# A helical minibinder for Paenibacillus PspA

The target, a phage shock protein A (PspA) family protein from Paenibacillus: MSGIFRRVRDITLASLNEHLDRAEDPIQLIDQFLMRTQQEINESERLYKQYVMHANQMKQQMNQAVELRDRREQQALIALKANEEYAAKLALQEKLMHEEKAQHYTELYNRTKDSILELEQQLHTLKGEFQTVYDKRQLYIARMQTIRLQQRMNERTNHFGGNQTDGMFRRLDDRVTDMEWETQSLNNIRHMNQNIQGSYEKEAQLQQEMQRLREKLNTPKE

The starting design, a 63-residue minibinder: SRSRPELERFLRAALPELYDFLDAVRADDDDDDDDGDDDDRAAKMRKFFRLARALMRVIAQLL

Co-folded model of the target and the binder:
């Protein structure tokens, strides 16, 4: 059993139980993690695609061997009609060689196919969970911006309510901050969208909403 | 928010372990002849999936 997976599980449990200190801004650490994980997802998808191309190569070799097998059989029939027994035997020897080659590639293709299906499912799940963390990161940033705005508004209330000029400046400052964040987020999304589909997240969200509705039906209020 | 200090400490404890694992996987690939090691690369990829998913679930809970 790999000690790395057990160590990660143990770290997770200890971290949840021992967090007492205030921390600095974790969003930079999350961004580094997401960028590194995106790189590894990209590499894993590249390797997955290489396995698929290898399996298709095996299938193409199988199909070529089957075609040559059938062609050599027809050549043997033609030779027998012309009373050329030696030529027919040579054609049949080549037919048997291609038959063996076809069986070899069929076995390789079948062994590879099951591994590909497993990796495809795991890669799809990983991409979905990556998108969930990225989406929660975006919500976390939005909550922090709202809190900072509320703190700025409270300070201005204590200094004799804002005038119209202060309101316009605050809206402009928020607009510039949103544009900078949106530009950086769009660049990150473009890199992720080359490798990630969003439809899985919609299904997970729908399942959560269905579960919430079922809980309301089972626990009527008032 | 309550999640911010816990998330920071978790990331500082867990991310070096992830990066050490990924660097070790990359060092093994450099030394391999790579003549039919597709099953070994798949096994390393599955280990990465398990580790990354565990970290993502904890991060999602703390965010």
């Amino acid at each position: 059993m790999s000690g790395i997976f057990r160590r990660v599980r143990d770290i997770t449990l200890a971290s949840l139980n021992e967090h007492l200190d205030r921390a600095e801004d974790p969003i930079q650490l999350i961004d580094q993690f997401l960028m590194r994980t995106q790189q590894e997802i990209n590499e894993s998808e590249r390797l997955y695609k290489q396995y698929v191309m290898h399996a298709n190569q095996m299938k193409q070799q199988m199909n070529q061997a089957v075609e040559l097998r059938d062609r050599r059989e027809q050549q043997a029939l033609i030779a027998l009609k012309a009373n050329e027994e030696y030529a027919a035997k040579l054609a049949l020897q080549e037919k048997l060689m291609h038959e063996e080659k076809a069986q070899h590639y069929t076995e390789l293709y079948n062994r590879t196919k099951d591994s590909i299906l497993e990796l495809e499912q795991q890669l799809h799940t990983l991409k979905g969970e990556f998108q969930t963390v990225y989406d929660k990161r975006q919500l976390y940033i939005a909550r922090m911006q709202t809190i900072r705005l509320q703190q700025r508004m409270n300070e201005r209330t204590n200094h004799f309510g804002g005038n119209q000029t202060d309101g316009m400046f605050r809206r402009l400052d928020d607009r510039v901050t949103d544009m900078e964040w949106e530009t950086q987020s769009l660049n990150n999304i473009r890199h992720m969208n080359q490798n990630i589909q969003g439809s899985y997240e919609k299904e997970a969200q729908l399942q959560q909403e269905m579960q919430r509705l079922r809980e309301k039906l089972n626990t009527p209020k008032e | 928010s309550r999640s911010r200090p816990e998330l920071e400490r978790f990331l500082r404890a867990a991310l070096p372990e992830l990066y050490d694992f990924l660097d070790a996987v990359r060092a093994d690939d450099d030394d391999d002849d790579d003549d039919g090691d597709d099953d070994d690369r798949a096994a390393k990829m599955r280990k990465f999936f398990r580790l990354a998913r565990a970290l993502m679930r904890v991060i999602a809970q703390l965010l």

The site lay mainly along two helical stretches of the target. Target P26, L29, I30 and F33 formed a nonpolar patch at one end, L47, Y51 and L119 lay at the other, and the charged R36, E40 and E129 bordered L126 between them. The binder's first helix covered the nonpolar patch and reached target R36 and E40, while its second ran the length of the site. All structures, and all judgments of whether binding rose, fell or held steady, came from computation rather than measurement.

## The nonpolar patch and the charged middle

The mutant R4V/A52F/I59K was a much poorer predicted binder than the starting design. Binder R4 had formed a salt bridge with target D25, A52 had grazed target F33 and L126, and I59 had rested on that same phenylalanine. The mutant could not be placed reliably, so its contacts were unknown. A charge beside the aromatic ring was one plausible liability.

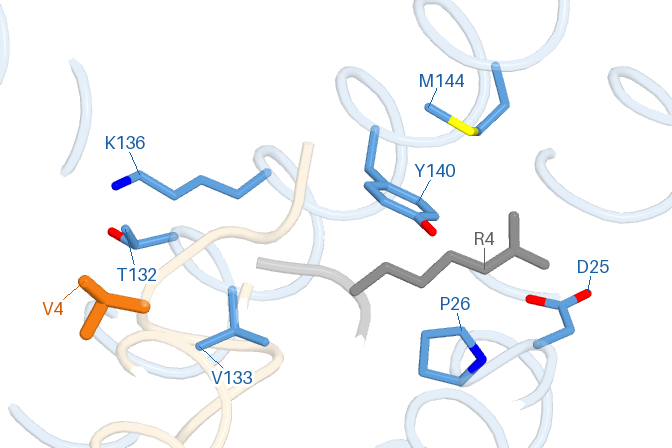
R4V overlaid on the earlier pose, with the old side chain gray, the new one orange, and target residues including D25, P26 and Y140 blue. Throughout, dashed lines are the polar contacts of just the one model drawn; the discussion ignores those that don't recur across predictions.

With P5S/R26E/K47E, predicted binding was sharply reduced. Binder R26 had paired with target E40 while lying near the like-charged R36. Glutamate reversed the arrangement, pairing with the arginine and facing the acid, so a repulsion remained. Binder positions 5 and 47 had little contact to lose, but binder F48 parted from target L126.

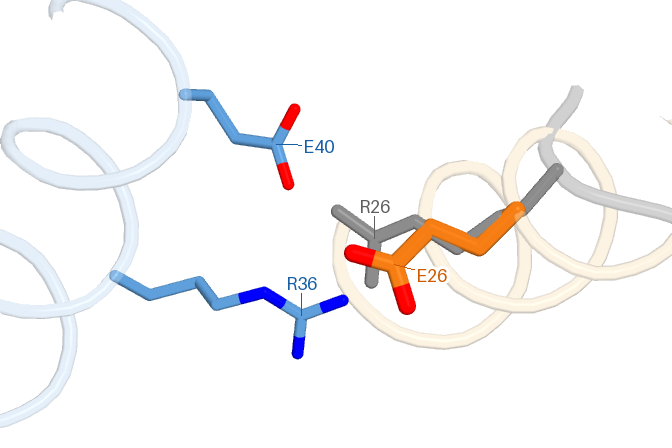
R26E beside target R36 and E40.

R26I/F49W was expected to reduce affinity greatly. Isoleucine could not preserve the salt bridge to target E40, and binder F49 had been seated among target S44, Q122, L123 and L126. Tryptophan may have been too large for that space, although no dependable pose emerged to show it.

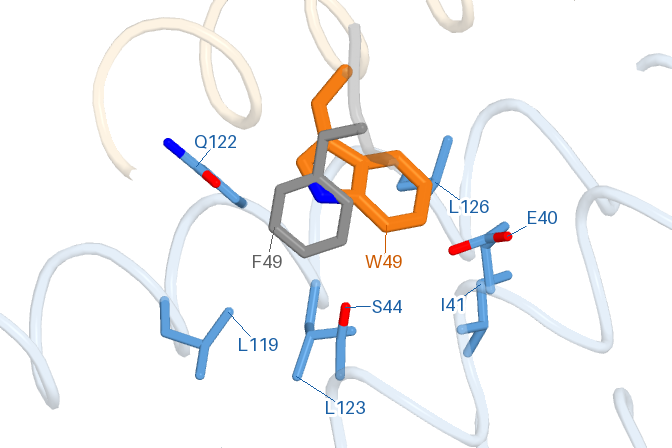
F49W among target S44, L119, Q122, L123 and L126.

Predicted binding fell steeply for R4F/A60W. Phenylalanine kept contact with target P26 but gave up the salt bridge to D25, while tryptophan added packing against target V133 and K136. The binder moved, and its D23 and R26 lost their salt bridges to target R36 and E40. The added packing apparently did not repay these losses.

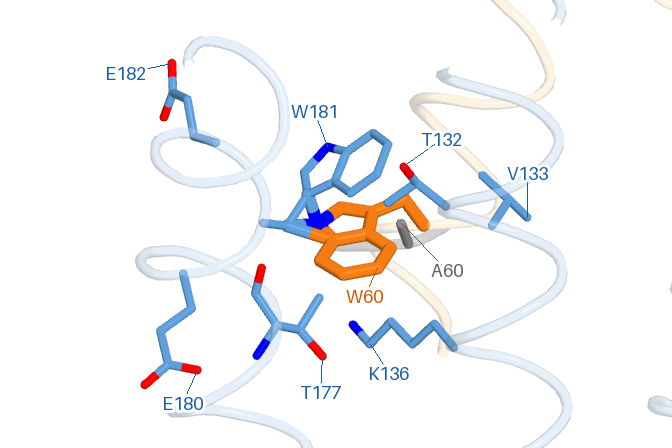
A60W near target T132, V133 and K136, with the old binder overlaid on the new pose.

R12S/Y19W was a poorer predicted binder. Binder position 12 made only glancing contact in either form. At position 19, tyrosine had leaned on target R36, and tryptophan reached Q32 and F33 as well. However, binder L22, M45 and F48 lost contact with target R36, L119 and L126, respectively, suggesting that a broader local contact came with a looser fit elsewhere.

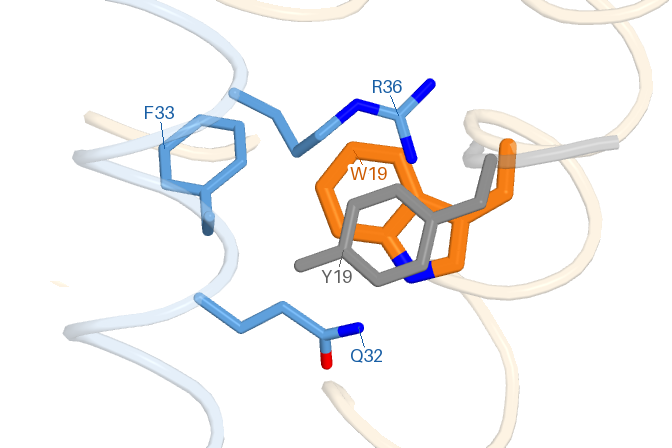
Y19W beside target Q32, F33 and R36.

The replacements E8R/L55F/L63F greatly reduced predicted binding. The new arginine lay against target P26, binder F55 stayed on target F33, and binder F63 added target R137 to the leucine's partners, I30, K136 and Y140. The pose changed, perhaps to accommodate the rings, and binder L22 and F48 again lost target R36 and L126.

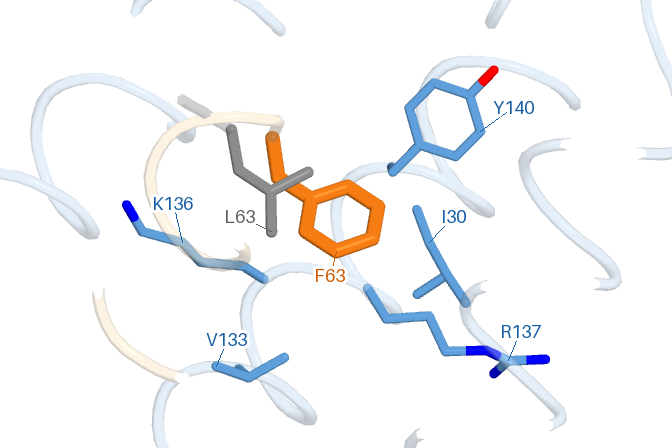
L63F among target I30, K136, R137 and Y140, with the old binder overlaid on the new pose.

For P5K/L15F/L51M, a large loss of affinity was expected. Binder L15 had nestled against target L29 and F33, binder L51 had met target V8, and position 5 had no lasting partner. Crowding of the nonpolar patch was possible, but without a trustworthy pose the cause remained open.

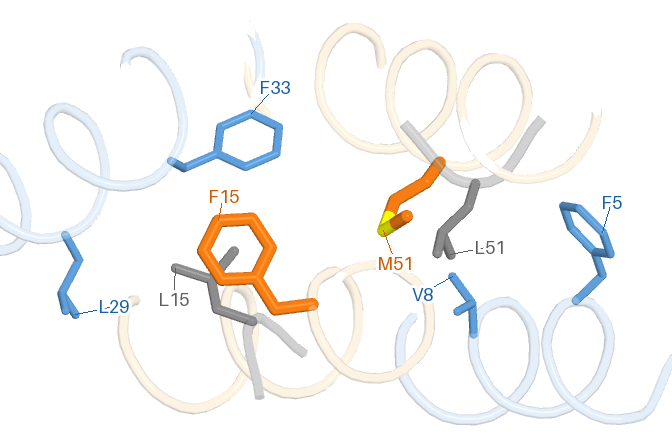
L15F and L51M overlaid on the earlier pose, near target F5, V8, L29 and F33.

## The central face of the second helix

R46L/F48M/R53F was a far poorer predicted binder. The two binder arginines had formed salt bridges with target E118 and E129, and their nonpolar successors still touched those acids without balancing their charge. Methionine at binder position 48 kept target E40 but lost L126, and the binder shifted. Covering carboxylates with nonpolar groups probably contributed.

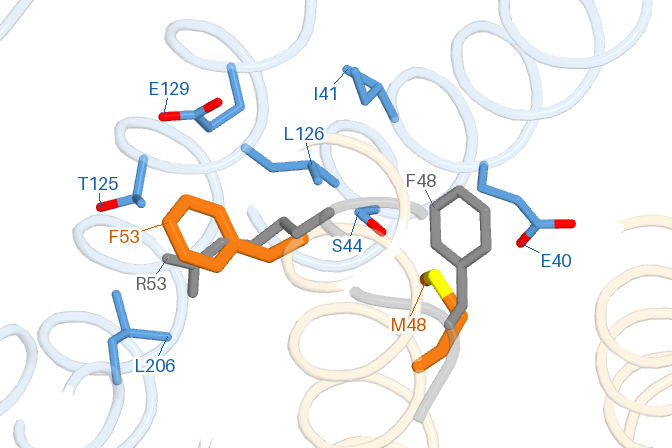
R53F and F48M with target E40, T125, L126 and E129.

Predicted binding was also much reduced by A52W/V58Q. Binder position 58 had no steady contact before or after. Where alanine had scarcely reached the target, tryptophan met target F33, R36, T37, E40 and L126 and hydrogen-bonded to T37. Binder L22, M45 and F48 each lost a contact, as though the large ring had wedged the surfaces apart.

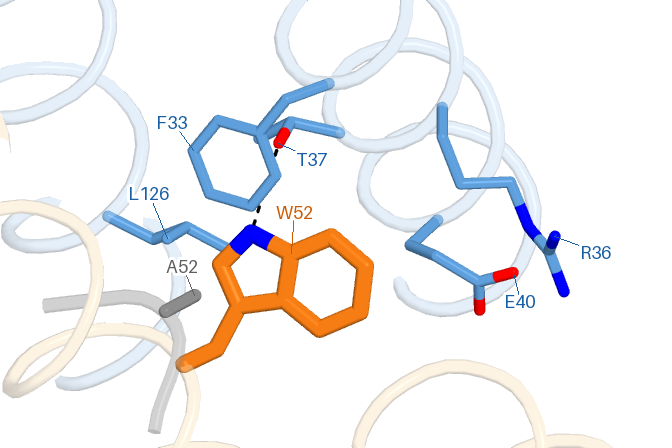
A52W among target F33, R36, T37, E40 and L126.

K47R/L55A was expected to reduce affinity. Binder position 47 lost a faint contact with target F5. Alanine at binder position 55 still reached target F33, but in an altered pose, and the shorter side chain may have supported that ring less well than leucine.

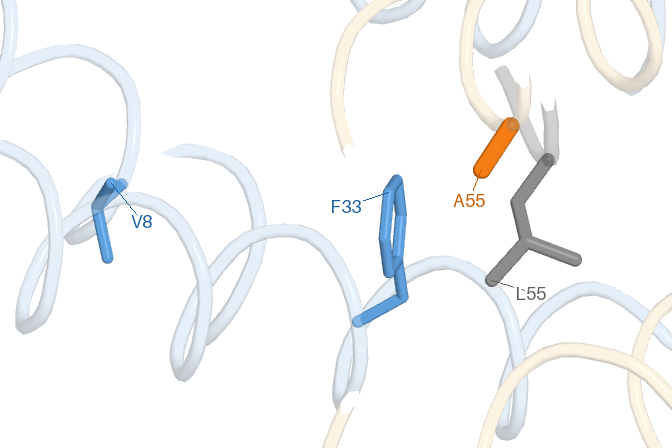
L55A near target V8 and F33.

## The ends of the site and the core between them

The mutant L7I/R12E/L63F had reduced predicted binding. Binder L7 had touched target P26 and I30, whereas isoleucine found no steady partner, and position 12 remained marginal. Phenylalanine gained target I27 and R137, but binder R4 and L11 lost packing, and binder A60 lost its backbone hydrogen bond to target K136. The start of the first helix seemed to have loosened.

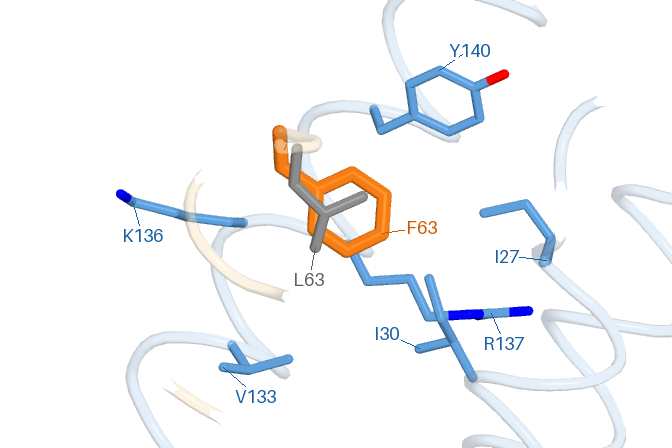
L63F among target I27, I30, K136, R137 and Y140.

L7F/F48I/L55I made a much poorer predicted binder. Binder position 7 kept target P26 but lost I30, position 48 kept target E40 but lost L126, and position 55 stayed on target F33. The pose shifted, and binder D23 separated from target R36. All three replacements were nonpolar, which suggested that shape mattered as well as hydrophobicity.

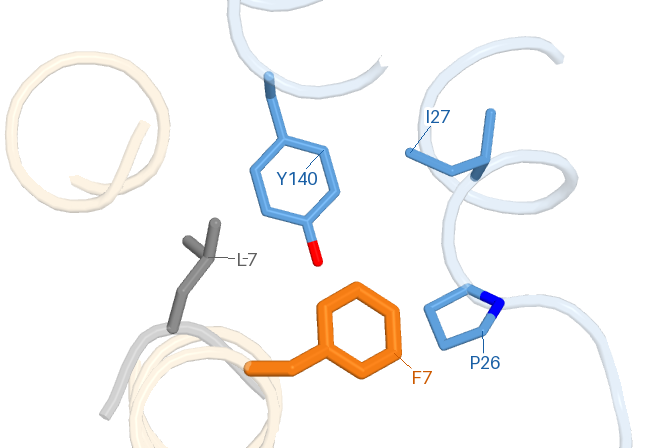
L7F near target P26, I27 and Y140, with the old binder overlaid on the new pose.

With D38L/M56K/L63F, expected affinity dropped greatly, and no reliable complex was obtained. Binder D38 had touched target Y51, and L63 had covered the opposite end of the site. Binder M56 had been enclosed by target F33, T37, L126, E129, F130 and V133. Burying lysine in this largely nonpolar pocket was the likeliest problem, though it was not tested alone.

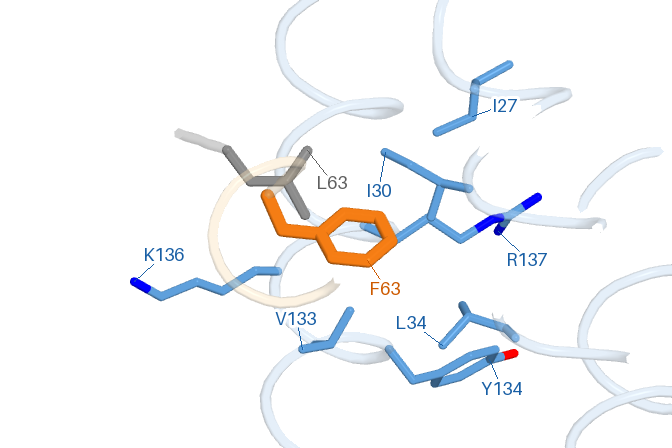
L63F overlaid on the earlier pose, near target I30, V133, K136 and R137.

Predicted binding was reduced for R4Q/R26K/K47N. Glutamine retained target P26 without the salt bridge to D25, lysine paired with both target E40 and E43, and asparagine had no steady partner. The binder moved, and its L22 and F48 lost target R36 and L126, which may have outweighed the extra ion pair.

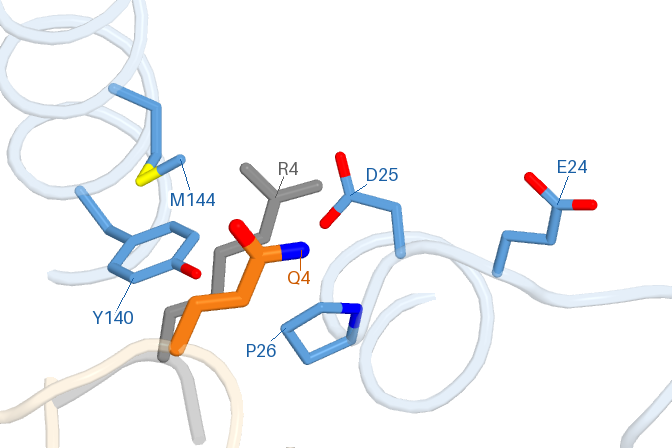
R4Q near target E24, D25 and P26, with the old binder overlaid on the new pose.

D38I/R57Q was a better predicted binder and displaced the starting design as the best design so far. Aspartate had contacted only target Y51, whereas isoleucine lay across L47, Q50 and Y51, a surface likely to suit a nonpolar side chain. Glutamine exchanged the salt bridge to target E129 for a hydrogen bond. Binder D39 also gained a hydrogen bond to target Y51, and binder F48 reached target T37. Both replacements were carried forward, their separate contributions unknown.

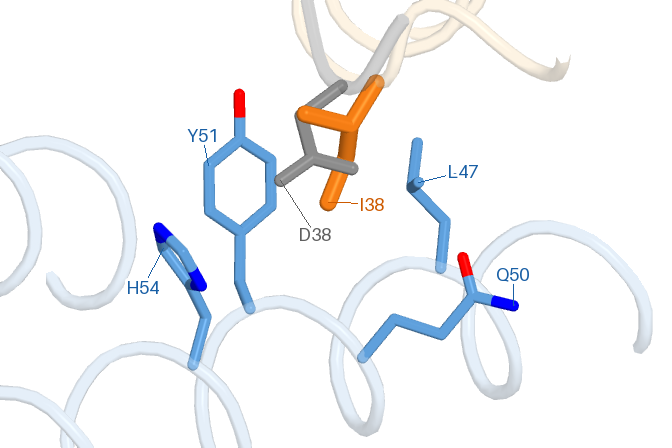
D38I beside target L47, Q50, Y51 and H54.

Added to that design, L11I/D23E greatly reduced predicted binding. Binder position 11 moved from target L29 and I30 to L20, P26 and L29, and the longer acid at binder position 23 no longer paired with target R36. In the shifted pose, binder L15 and Y19 lost contacts with target F33. Even conservative replacements appeared able to unseat the first helix.

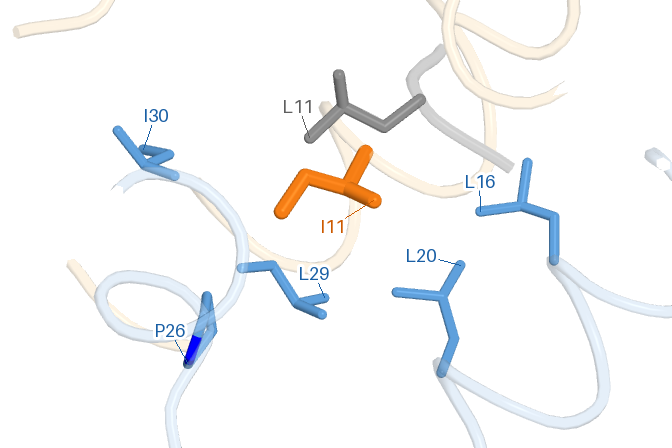
L11I among target L20, P26, L29 and I30.

I38D/M56A was a far poorer predicted binder than the best design so far. The restored aspartate touched only target Y51. Alanine kept target F33 and E129 but fell short of T37, L126, F130 and V133, and the binder shifted. An underfilled pocket probably added to the cost of undoing the isoleucine.

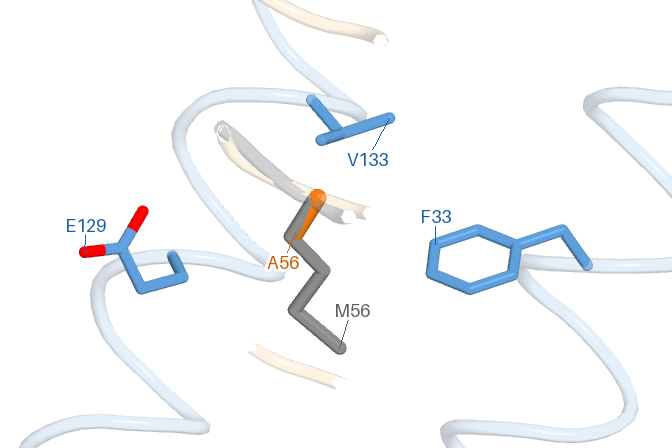
M56A near target F33, E129 and V133, with the old binder overlaid on the new pose.

R41K/A42V/A60I was expected to enhance affinity over the best design so far, and was kept. Lysine stayed on target L47 without arginine's hydrogen bond to Q50. Valine reached target L119 as well as Y51, and isoleucine extended alanine's packing from target K136 to T132 and V133. Binder R46 gained a hydrogen bond to target S115, although binder I38, D39 and M56 each lost a contact. Moderately larger side chains plausibly filled spare room at both ends of the helix.

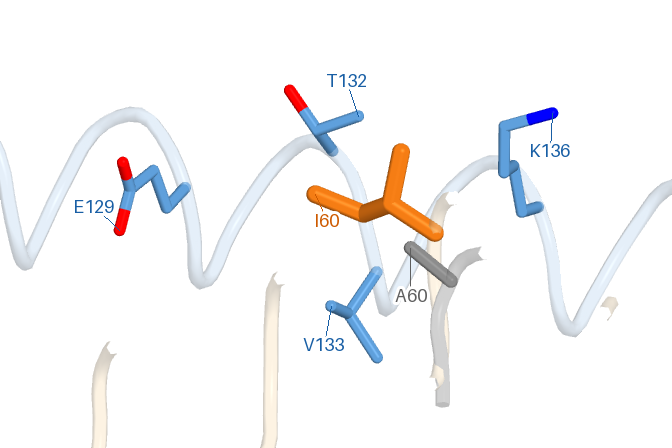
A60I beside target T132, V133 and K136.

## The interface as a whole

The best design overall carried D38I/R41K/A42V/R57Q/A60I. It was a far better predicted binder than the starting design, and its interface was modelled with confidence.

Its sequence: SRSRPELERFLRAALPELYDFLDAVRADDDDDDDDGDIDDKVAKMRKFFRLARALMQVIIQLL

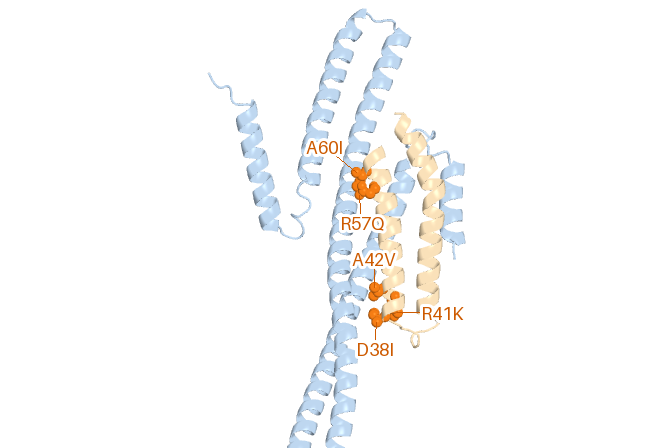
The final complex, with the target pale blue, the binder pale orange and the replaced side chains as orange spheres.

The predictions favored keeping the binder's nonpolar core: L15, L18, L55 and I59 around target F33, F48 and F49 against target L126, and M56 in the pocket spanning those two target residues. Binder L7, L11 and L63 covered the end near target P26, L29 and I30. Along the edges, the favored designs gave target charges a partner, pairing binder D23 with target R36, binder R46 with target E118, and binder R53 and Q57 with target E129.

Predicted gains came with medium-sized, branched nonpolar side chains at binder positions 38 and 42, near target Y51, and at position 60, near target V133. The predictions disfavored mutants with new or larger aromatic rings, lysine at binder position 56 or 59, alanine at 55 or 56, or reshaped contacts along the first helix. Because replacements always came in groups, these preferences were inferences. Taken together, they favored filling modest gaps at the ends of the second helix while leaving the core and its flanking salt bridges in place.